Scientist: The target is a bacterial cyclase, with this sequence: MQFIDLSHAIEQGMTVFPGDPEPRVEAVETEPPWQVSRLVLGTHTGTHIDAASHLVPEGKTITQYPPERFLLTGIVVSLEGCGEDTPIPAEALQPQLKALPAGGAVLLRTGWDLYWKSERYFRHPYLSPEAAQLLVEAGASLVGIDALSVDSSVQGTRHAHTTLLGNDVLIVENLARLDRLVGGVVYQCSFLPLPLRGLDGSPVRALAWRAAS

The starting minibinder is: GLSEEDRALLERLKRRLEELKEAARNGEPVPFPDPEFEEAGMPEIEAVLESLRTEVRDAAYENRDNEPLWDVLVEINDSLQELIEEAKKAREAQ

Co-folded model of the target and the binder:
Amino acid sequence: MQFIDLSHAIEQGMTVFPGDPEPRVEAVETEPPWQVSRLVLGTHTGTHIDAASHLVPEGKTITQYPPERFLLTGIVVSLEGCGEDTPIPAEALQPQLKALPAGGAVLLRTGWDLYWKSERYFRHPYLSPEAAQLLVEAGASLVGIDALSVDSSVQGTRHAHTTLLGNDVLIVENLARLDRLVGGVVYQCSFLPLPLRGLDGSPVRALAWRAAS
Amino acid sequence: GLSEEDRALLERLKRRLEELKEAARNGEPVPFPDPEFEEAGMPEIEAVLESLRTEVRDAAYENRDNEPLWDVLVEINDSLQELIEEAKKAREAQ
Repeated sequence: MQFIDLSHAIEQGMTVFPGDPEPRVEAVETEPPWQVSRLVLGTHTGTHIDAASHLVPEGKTITQYPPERFLLTGIVVSLEGCGEDTPIPAEALQPQLKALPAGGAVLLRTGWDLYWKSERYFRHPYLSPEAAQLLVEAGASLVGIDALSVDSSVQGTRHAHTTLLGNDVLIVENLARLDRLVGGVVYQCSFLPLPLRGLDGSPVRALAWRAAS
Repeated sequence: GLSEEDRALLERLKRRLEELKEAARNGEPVPFPDPEFEEAGMPEIEAVLESLRTEVRDAAYENRDNEPLWDVLVEINDSLQELIEEAKKAREAQ
């Protein structure tokens, strides 16, 4: 029916987590009319999914998850109004988690995707330790966010990654257009990665939709 | 500066915002922008404000390289966010 594209375009000059590889797009000389490009990307470039091996010693790599972990139902949780580099408290999540399907995705809408490609994007809200733990206890199998990270990029925290990935909860970062999703509505979601053997994550084309009525 | 098209866009968005403020003040019903909002049980005024904010954010996203327009669209977004939060708090206080 209607698909909502939750992804940022991958392009040179886009926002990159500090220290990660810059995307490069290079035309390859080919025989006309063929057009081919070489891409150099990080595994966490743009809208992307984290596998446990991103942080957890001996954690699963992205190809060790079955495909159904990436195609699931989910809800959006509204978190707009948070300040720069402030922790999201558990009580901001708790009332909205009632709609979470068993083993579903929780998509954290901070509104920070508005600042994509600006310096303000790096000073995003992030999960408090209690909020990350609540998501695990609520039975989420995947947590997405429309910001650079689930942890504070400025302070360099890692408690949200540790808690989520350590408890077999996948993470999708740099989502866009979560404001197109309605609170309380359950969506079908796709966060399918490329099958990058042995790697710690992958860029994804993130989508949400409702079944045709 | 702002192009004629930029100014027309801003005038349309600001007029729509003022219409919604007036409807809310007068207790007038507003049509739901999409059935999904009504199905989710969202109050009419919140649904329309959310839809307008999405329109504003889309415009900001598409115009991020047009700094004068982008700056105004971000200001409108912030005002809408405040109105949405006020509406939610008023409803929860009932």

Colleague: All structures and binding effects here are computed predictions, not laboratory measurements.

Scientist: Is Tyr61Arg, in the binder's third helix, a neutral change as far as binding goes?

Colleague: No, it's predicted to be beneficial. The tyrosine hydrogen-bonds to target His8, whereas arginine forms salt bridges with target Asp113 and Asp179. Pairing with both acids probably outweighs lying against the target's positive Arg177. Elsewhere, the binder gains contacts with target Lys117 and loses a salt bridge to target Arg109. This variant becomes the parent sequence.

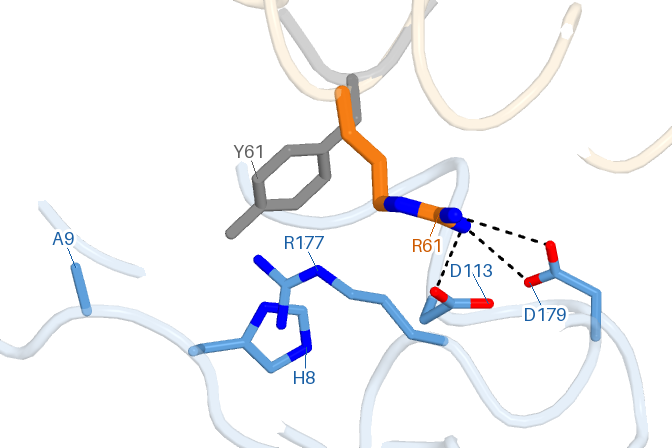
Tyr61Arg, with the old side chain gray, the new one orange, and target His8, Ala9, Asp113, Arg177 and Asp179 blue. Throughout, dashed lines are the polar contacts of just the one model drawn; the text counts only contacts that most of the models share.

Scientist: Is the Arg57His variant, one helical turn earlier, a stronger binder?

Colleague: No, it's modelled as weaker. Binder Arg57 pairs with the same two aspartates, hydrogen-bonds to the backbone of target Gly111 and rests against target Leu114. Histidine, shorter and mostly uncharged, probably cannot do all that, though the variant's placement is too uncertain to describe its contacts. Arginine stays.

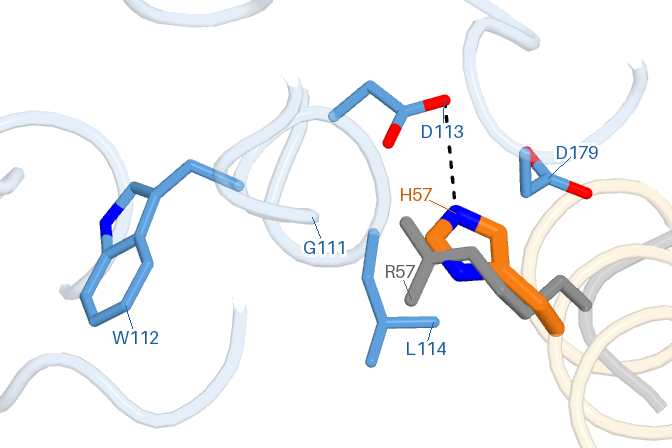
Arg57His beside target Gly111, Asp113, Leu114 and Asp179.

Scientist: Would Val72Ala, in the fourth helix, hurt how this binder sticks to the target?

Colleague: No, it's actually expected to help, and it joins the parent sequence. Neither valine nor the smaller alanine touches the target consistently. Binder Glu85 now meets target Gly81, but the contacts don't clearly explain the gain.

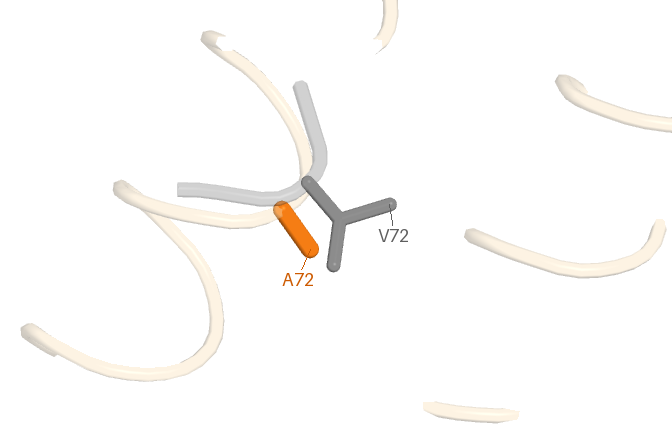
Val72Ala, with no target residue near enough to draw.

Scientist: Is Arg61Phe bad news for binding?

Colleague: Yes, the prediction is bad news. Phenylalanine lies against target Asp113, but its uncharged ring cannot replace the two salt bridges, which likely explains the drop. The binder also loses contacts with target Leu114 and Lys117. The parent sequence stands.

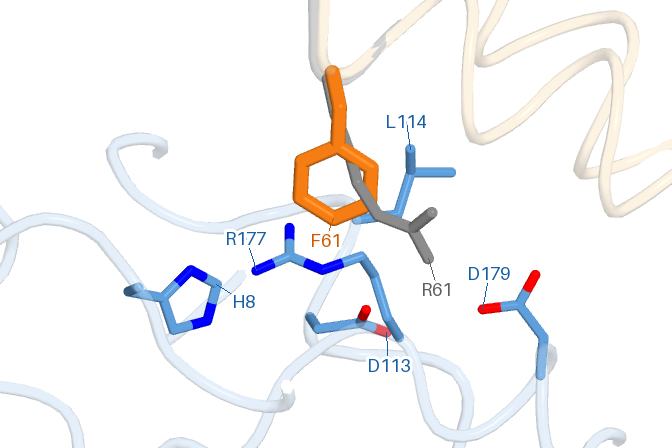
Arg61Phe among target Asp113, Leu114, Arg177 and Asp179.

Scientist: Does Arg61His together with Glu85His represent an improvement in binding?

Colleague: No, a large predicted regression, so neither is kept. Binder His61 touches target Leu114 instead of bridging the aspartates, and His85, in the binder's fourth helix, gives up the contact with target Gly81. The lost charge pairs are a plausible cause, but the two mutations' effects can't be separated.

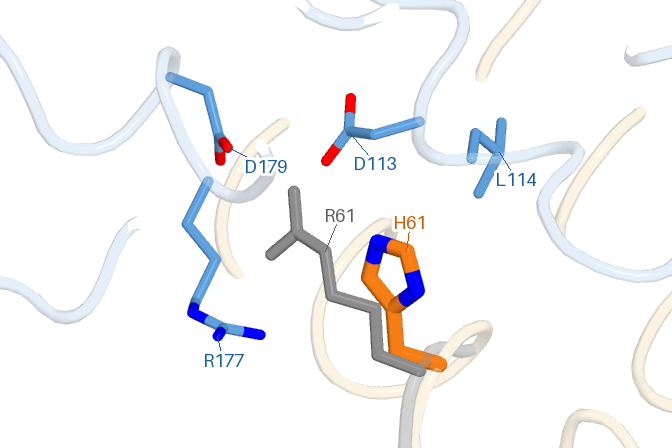
Arg61His with target Asp113, Leu114, Arg177 and Asp179.

Scientist: Is the Asp34Ser variant predicted to be the better binder here?

Colleague: Yes, predicted better, and it becomes the parent sequence. The mutation removes a negative charge from a binder loop, where neither residue makes a lasting target contact. The only interface change puts binder Arg61 near the like-charged target Arg180, which doesn't explain the benefit.

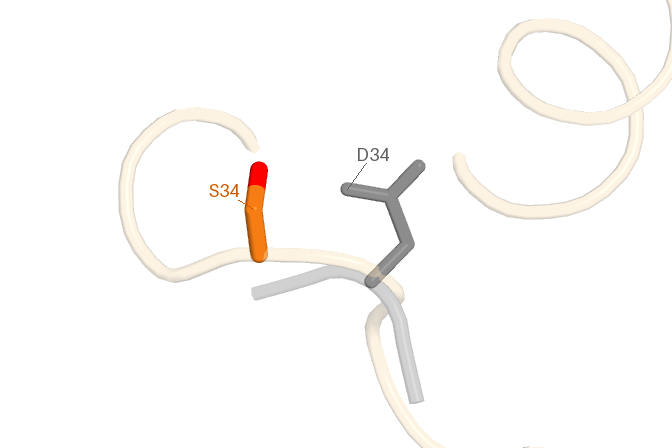
Asp34Ser, with no target residue close enough to show.

Scientist: Is Arg61Lys combined with Asn77Asp neutral for binding?

Colleague: No, it's computed to be detrimental. Lysine keeps both aspartate salt bridges, and position 77, in the binder's fourth helix, still touches target Leu114. Contacts appear with target Ser118 and Arg120, but binder Phe37 leaves target Val182 and binder Glu39 loses its salt bridge to target Arg210. Those losses may matter, though neither mutation can be blamed alone. Both are dropped.

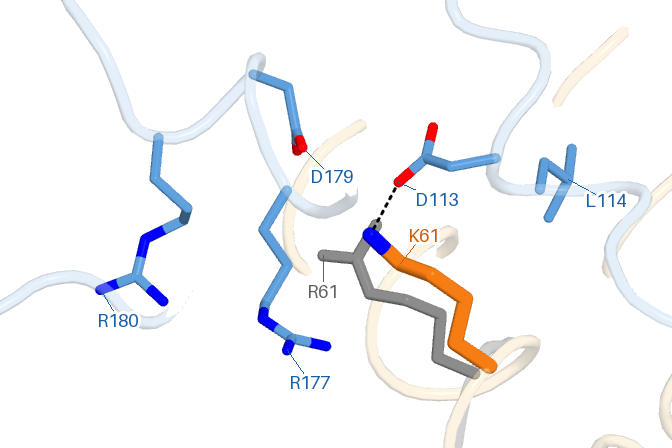
Arg61Lys near target Asp113, Leu114 and Asp179.

Scientist: Is the Pro35Glu variant a stronger binder?

Colleague: No, it's predicted to bind about as well. Neither the rigid proline nor the charged glutamate steadily engages the target from this spot in the binder's second helix, which may explain the tolerance. Proline stays.

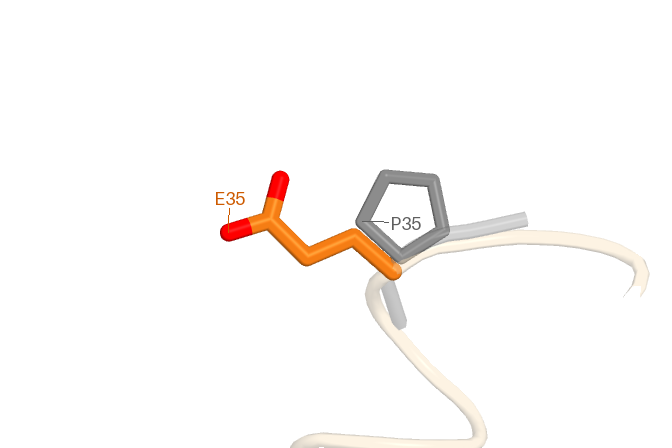
Pro35Glu, with no target residue within drawing range.

Scientist: Would Arg61Tyr, restoring the starting residue, hurt binding?

Colleague: Yes, it's predicted to hurt. Tyrosine hydrogen-bonds to the side chain and backbone of target Asp113, and binder Glu50 regains its salt bridge with target Arg109. That apparently doesn't compensate for losing a positive group shared between two acids. Arginine is retained.

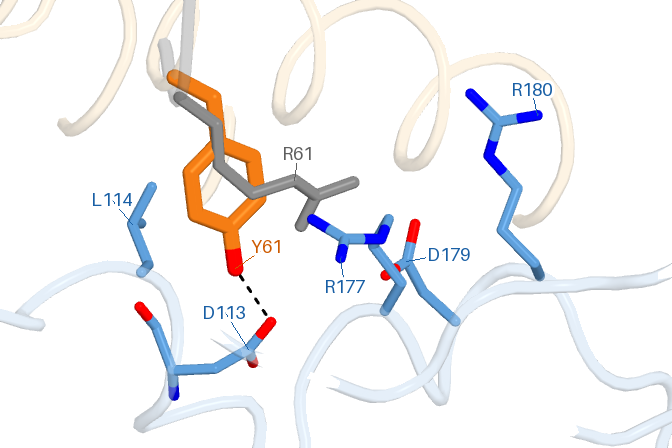
Arg61Tyr alongside target Asp113, Arg177 and Asp179.

Scientist: Is Glu36Phe, in the second helix, bad news for the binder?

Colleague: Yes, modelled binding is weaker. Glutamate rests against target Val182, while phenylalanine also reaches target Val185 and Arg210. The extra contact brings no net benefit, perhaps because a negative charge suits the surroundings of that arginine better. The mutation is set aside.

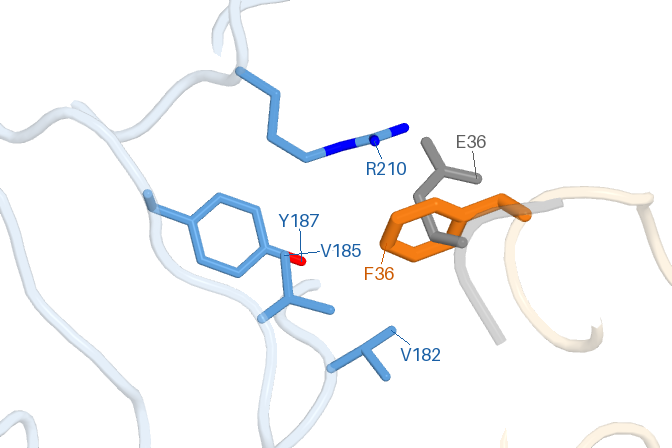
Glu36Phe with target Val182, Val185, Tyr187 and Arg210.

Scientist: Does Glu39Val, in the same helix, represent an improvement in binding?

Colleague: No, a predicted regression. Glutamate forms a salt bridge with target Arg210, whereas the short, nonpolar valine finds no steady partner. Binder Phe37 also loses target Val182, and binder Thr54 loses its hydrogen bond to the backbone of target Asp179, suggesting that the salt bridge helps seat the binder. Glutamate stays.

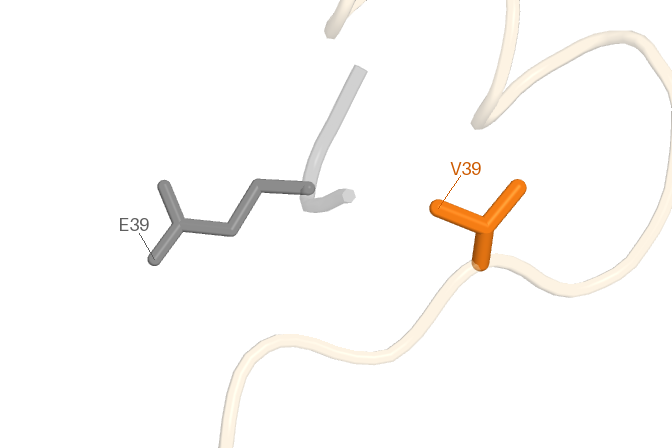
Glu39Val, with the old binder overlaid on the new pose and no target residue near enough to draw.

Scientist: Is the Asp65Asn variant predicted to be the better binder?

Colleague: No, predicted comparable. This binder loop aspartate only grazes target Lys117, so its charge probably contributes little, and asparagine makes no stable contact. Binder Arg64 trades a hydrogen bond to the backbone of target Lys117 for ones to the backbones of target Asp113 and Leu114. The parent sequence is unchanged.

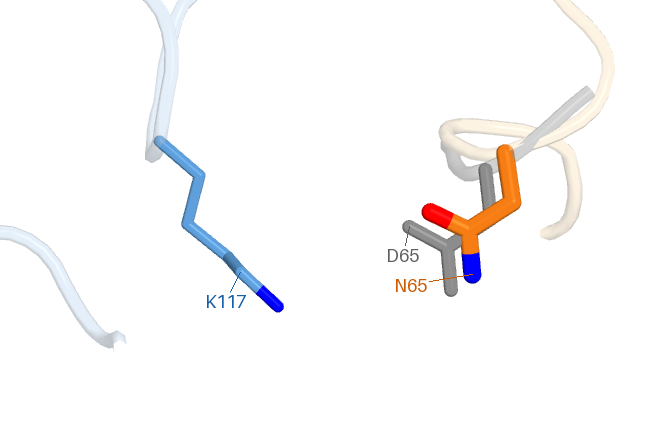
Asp65Asn near target Lys117.

Scientist: Is Glu36Ile a neutral change for binding?

Colleague: No, it's predicted to be detrimental and isn't kept. Isoleucine loses the contact with target Val182, while binder Phe37 and Glu39 let go of target Val182 and Arg210, respectively. New contacts from the fourth helix to target Glu80, Tyr115 and Arg120 seem not to offset the loosened second helix.

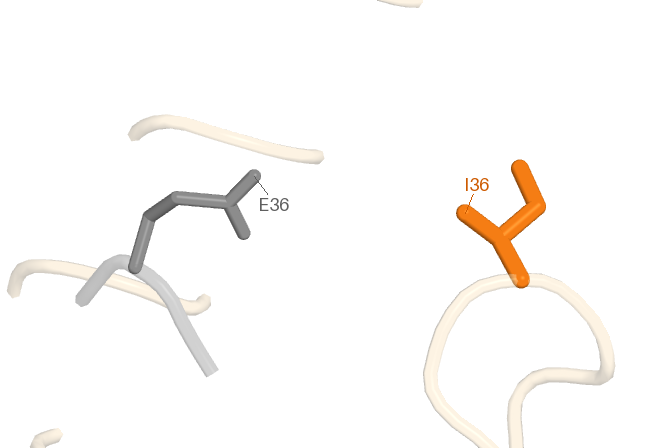
Glu36Ile, with the old binder superimposed on the new pose and no target residue within drawing range.

Scientist: Is the Glu50Tyr variant, in the third helix, a stronger binder?

Colleague: No, computed binding is about the same. Glutamate only brushes target Arg109, and tyrosine merely skims target Ser78, Glu80 and Arg109. The position seems too peripheral for either charge or ring to count, and glutamate remains.

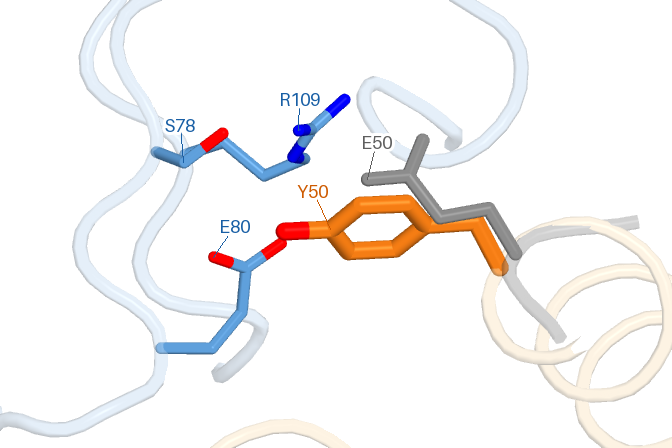
Glu50Tyr beside target Ser78, Glu80 and Arg109.

Scientist: Would Pro68Glu plus Trp70Phe, both in the fourth helix, hurt binding?

Colleague: No, the pair is expected to help, and both are carried forward. Binder position 68 has no steady target contact either way. At binder position 70, tryptophan leans on target Tyr115, whereas the smaller phenylalanine settles against target Leu114, which binder Asn77 stops touching. Binder Arg64 gains contact with target Trp116 and moves a backbone hydrogen bond from target Lys117 to Asp113. A better nonpolar fit is plausible, but neither mutation can be credited alone.

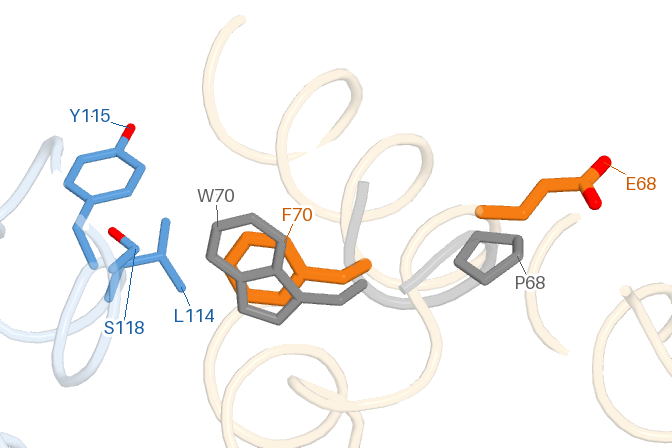
Trp70Phe and Pro68Glu, with target Leu114, Tyr115 and Ser118.

Scientist: Is Glu36Tyr bad news for binding?

Colleague: Yes, predicted binding is far worse. In the current parent sequence, the glutamate touches target Val182 and forms a salt bridge with target Arg210. Tyrosine contacts both and hydrogen-bonds to target Tyr187, but lacks the charge. As with phenylalanine and isoleucine, losing the acid probably matters, so it stays.

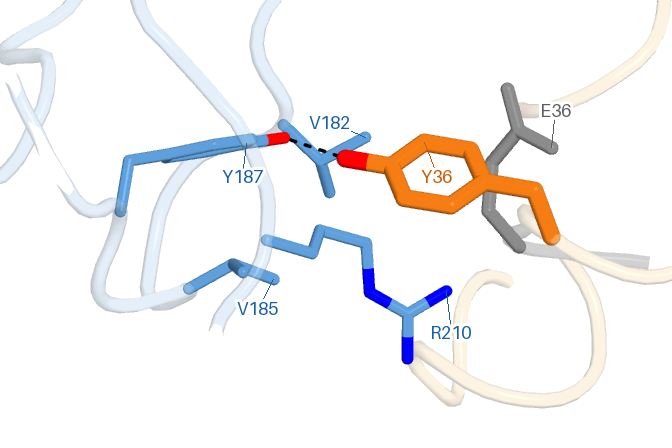
Glu36Tyr near target Val182, Tyr187 and Arg210, with the old binder overlaid on the new pose.

Scientist: Does the Arg57Phe variant represent an improvement in binding?

Colleague: No, a large computed regression, and it is discarded. The ring sits against target Gly111, Asp113, Leu114 and Asp179, but makes neither arginine's salt bridges nor its hydrogen bond. Covering two acids without balancing their charge is probably costly. Binder Thr54 also loses a hydrogen bond to target Asp179, and binder Arg64 leaves target Trp116 while pairing with target Asp113.

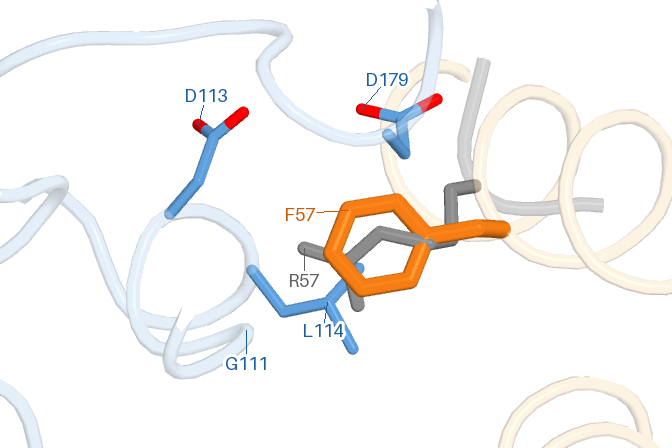
Arg57Phe among target Gly111, Asp113, Leu114 and Asp179.

Scientist: Which design comes out best overall?

Colleague: The one carrying Asp34Ser, Tyr61Arg, Pro68Glu, Trp70Phe and Val72Ala. It is predicted to bind far better than the starting design, with a confidently modelled interface.

Its sequence is: GLSEEDRALLERLKRRLEELKEAARNGEPVPFPSPEFEEAGMPEIEAVLESLRTEVRDAARENRDNEELFDALVEINDSLQELIEEAKKAREAQ

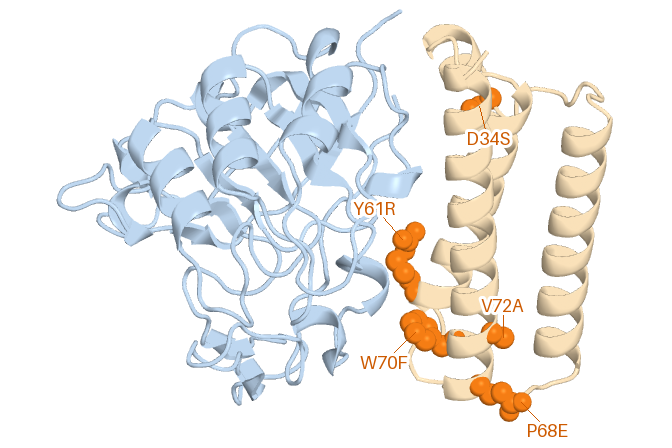
The final complex, with the target pale blue, the binder pale orange and side chains that differ from the start as orange spheres.

Scientist: What does this target want from a binder?

Colleague: The predictions favor matched charges. Binder positions 57 and 61 do best as arginines, each reaching target Asp113 and Asp179. Binder positions 36 and 39 do best as glutamates facing target Arg210.

Nonpolar contacts accompany these, with binder Phe37 against target Val182, and binder Phe70 and Val74 against target Leu114. Binder Arg53, Thr54, Asp58 and Arg64 add polar links to target Glu80, Asp179, Arg180 and Trp116, respectively, though no variant isolates any of these supporting residues. Away from the interface, binder Ser34 and Ala72 are favored for unclear reasons.

The predictions argue against histidine or other aromatic rings at binder positions 57 and 61, and against hydrophobic replacements for the two glutamates, even when the new side chain touches more of the target.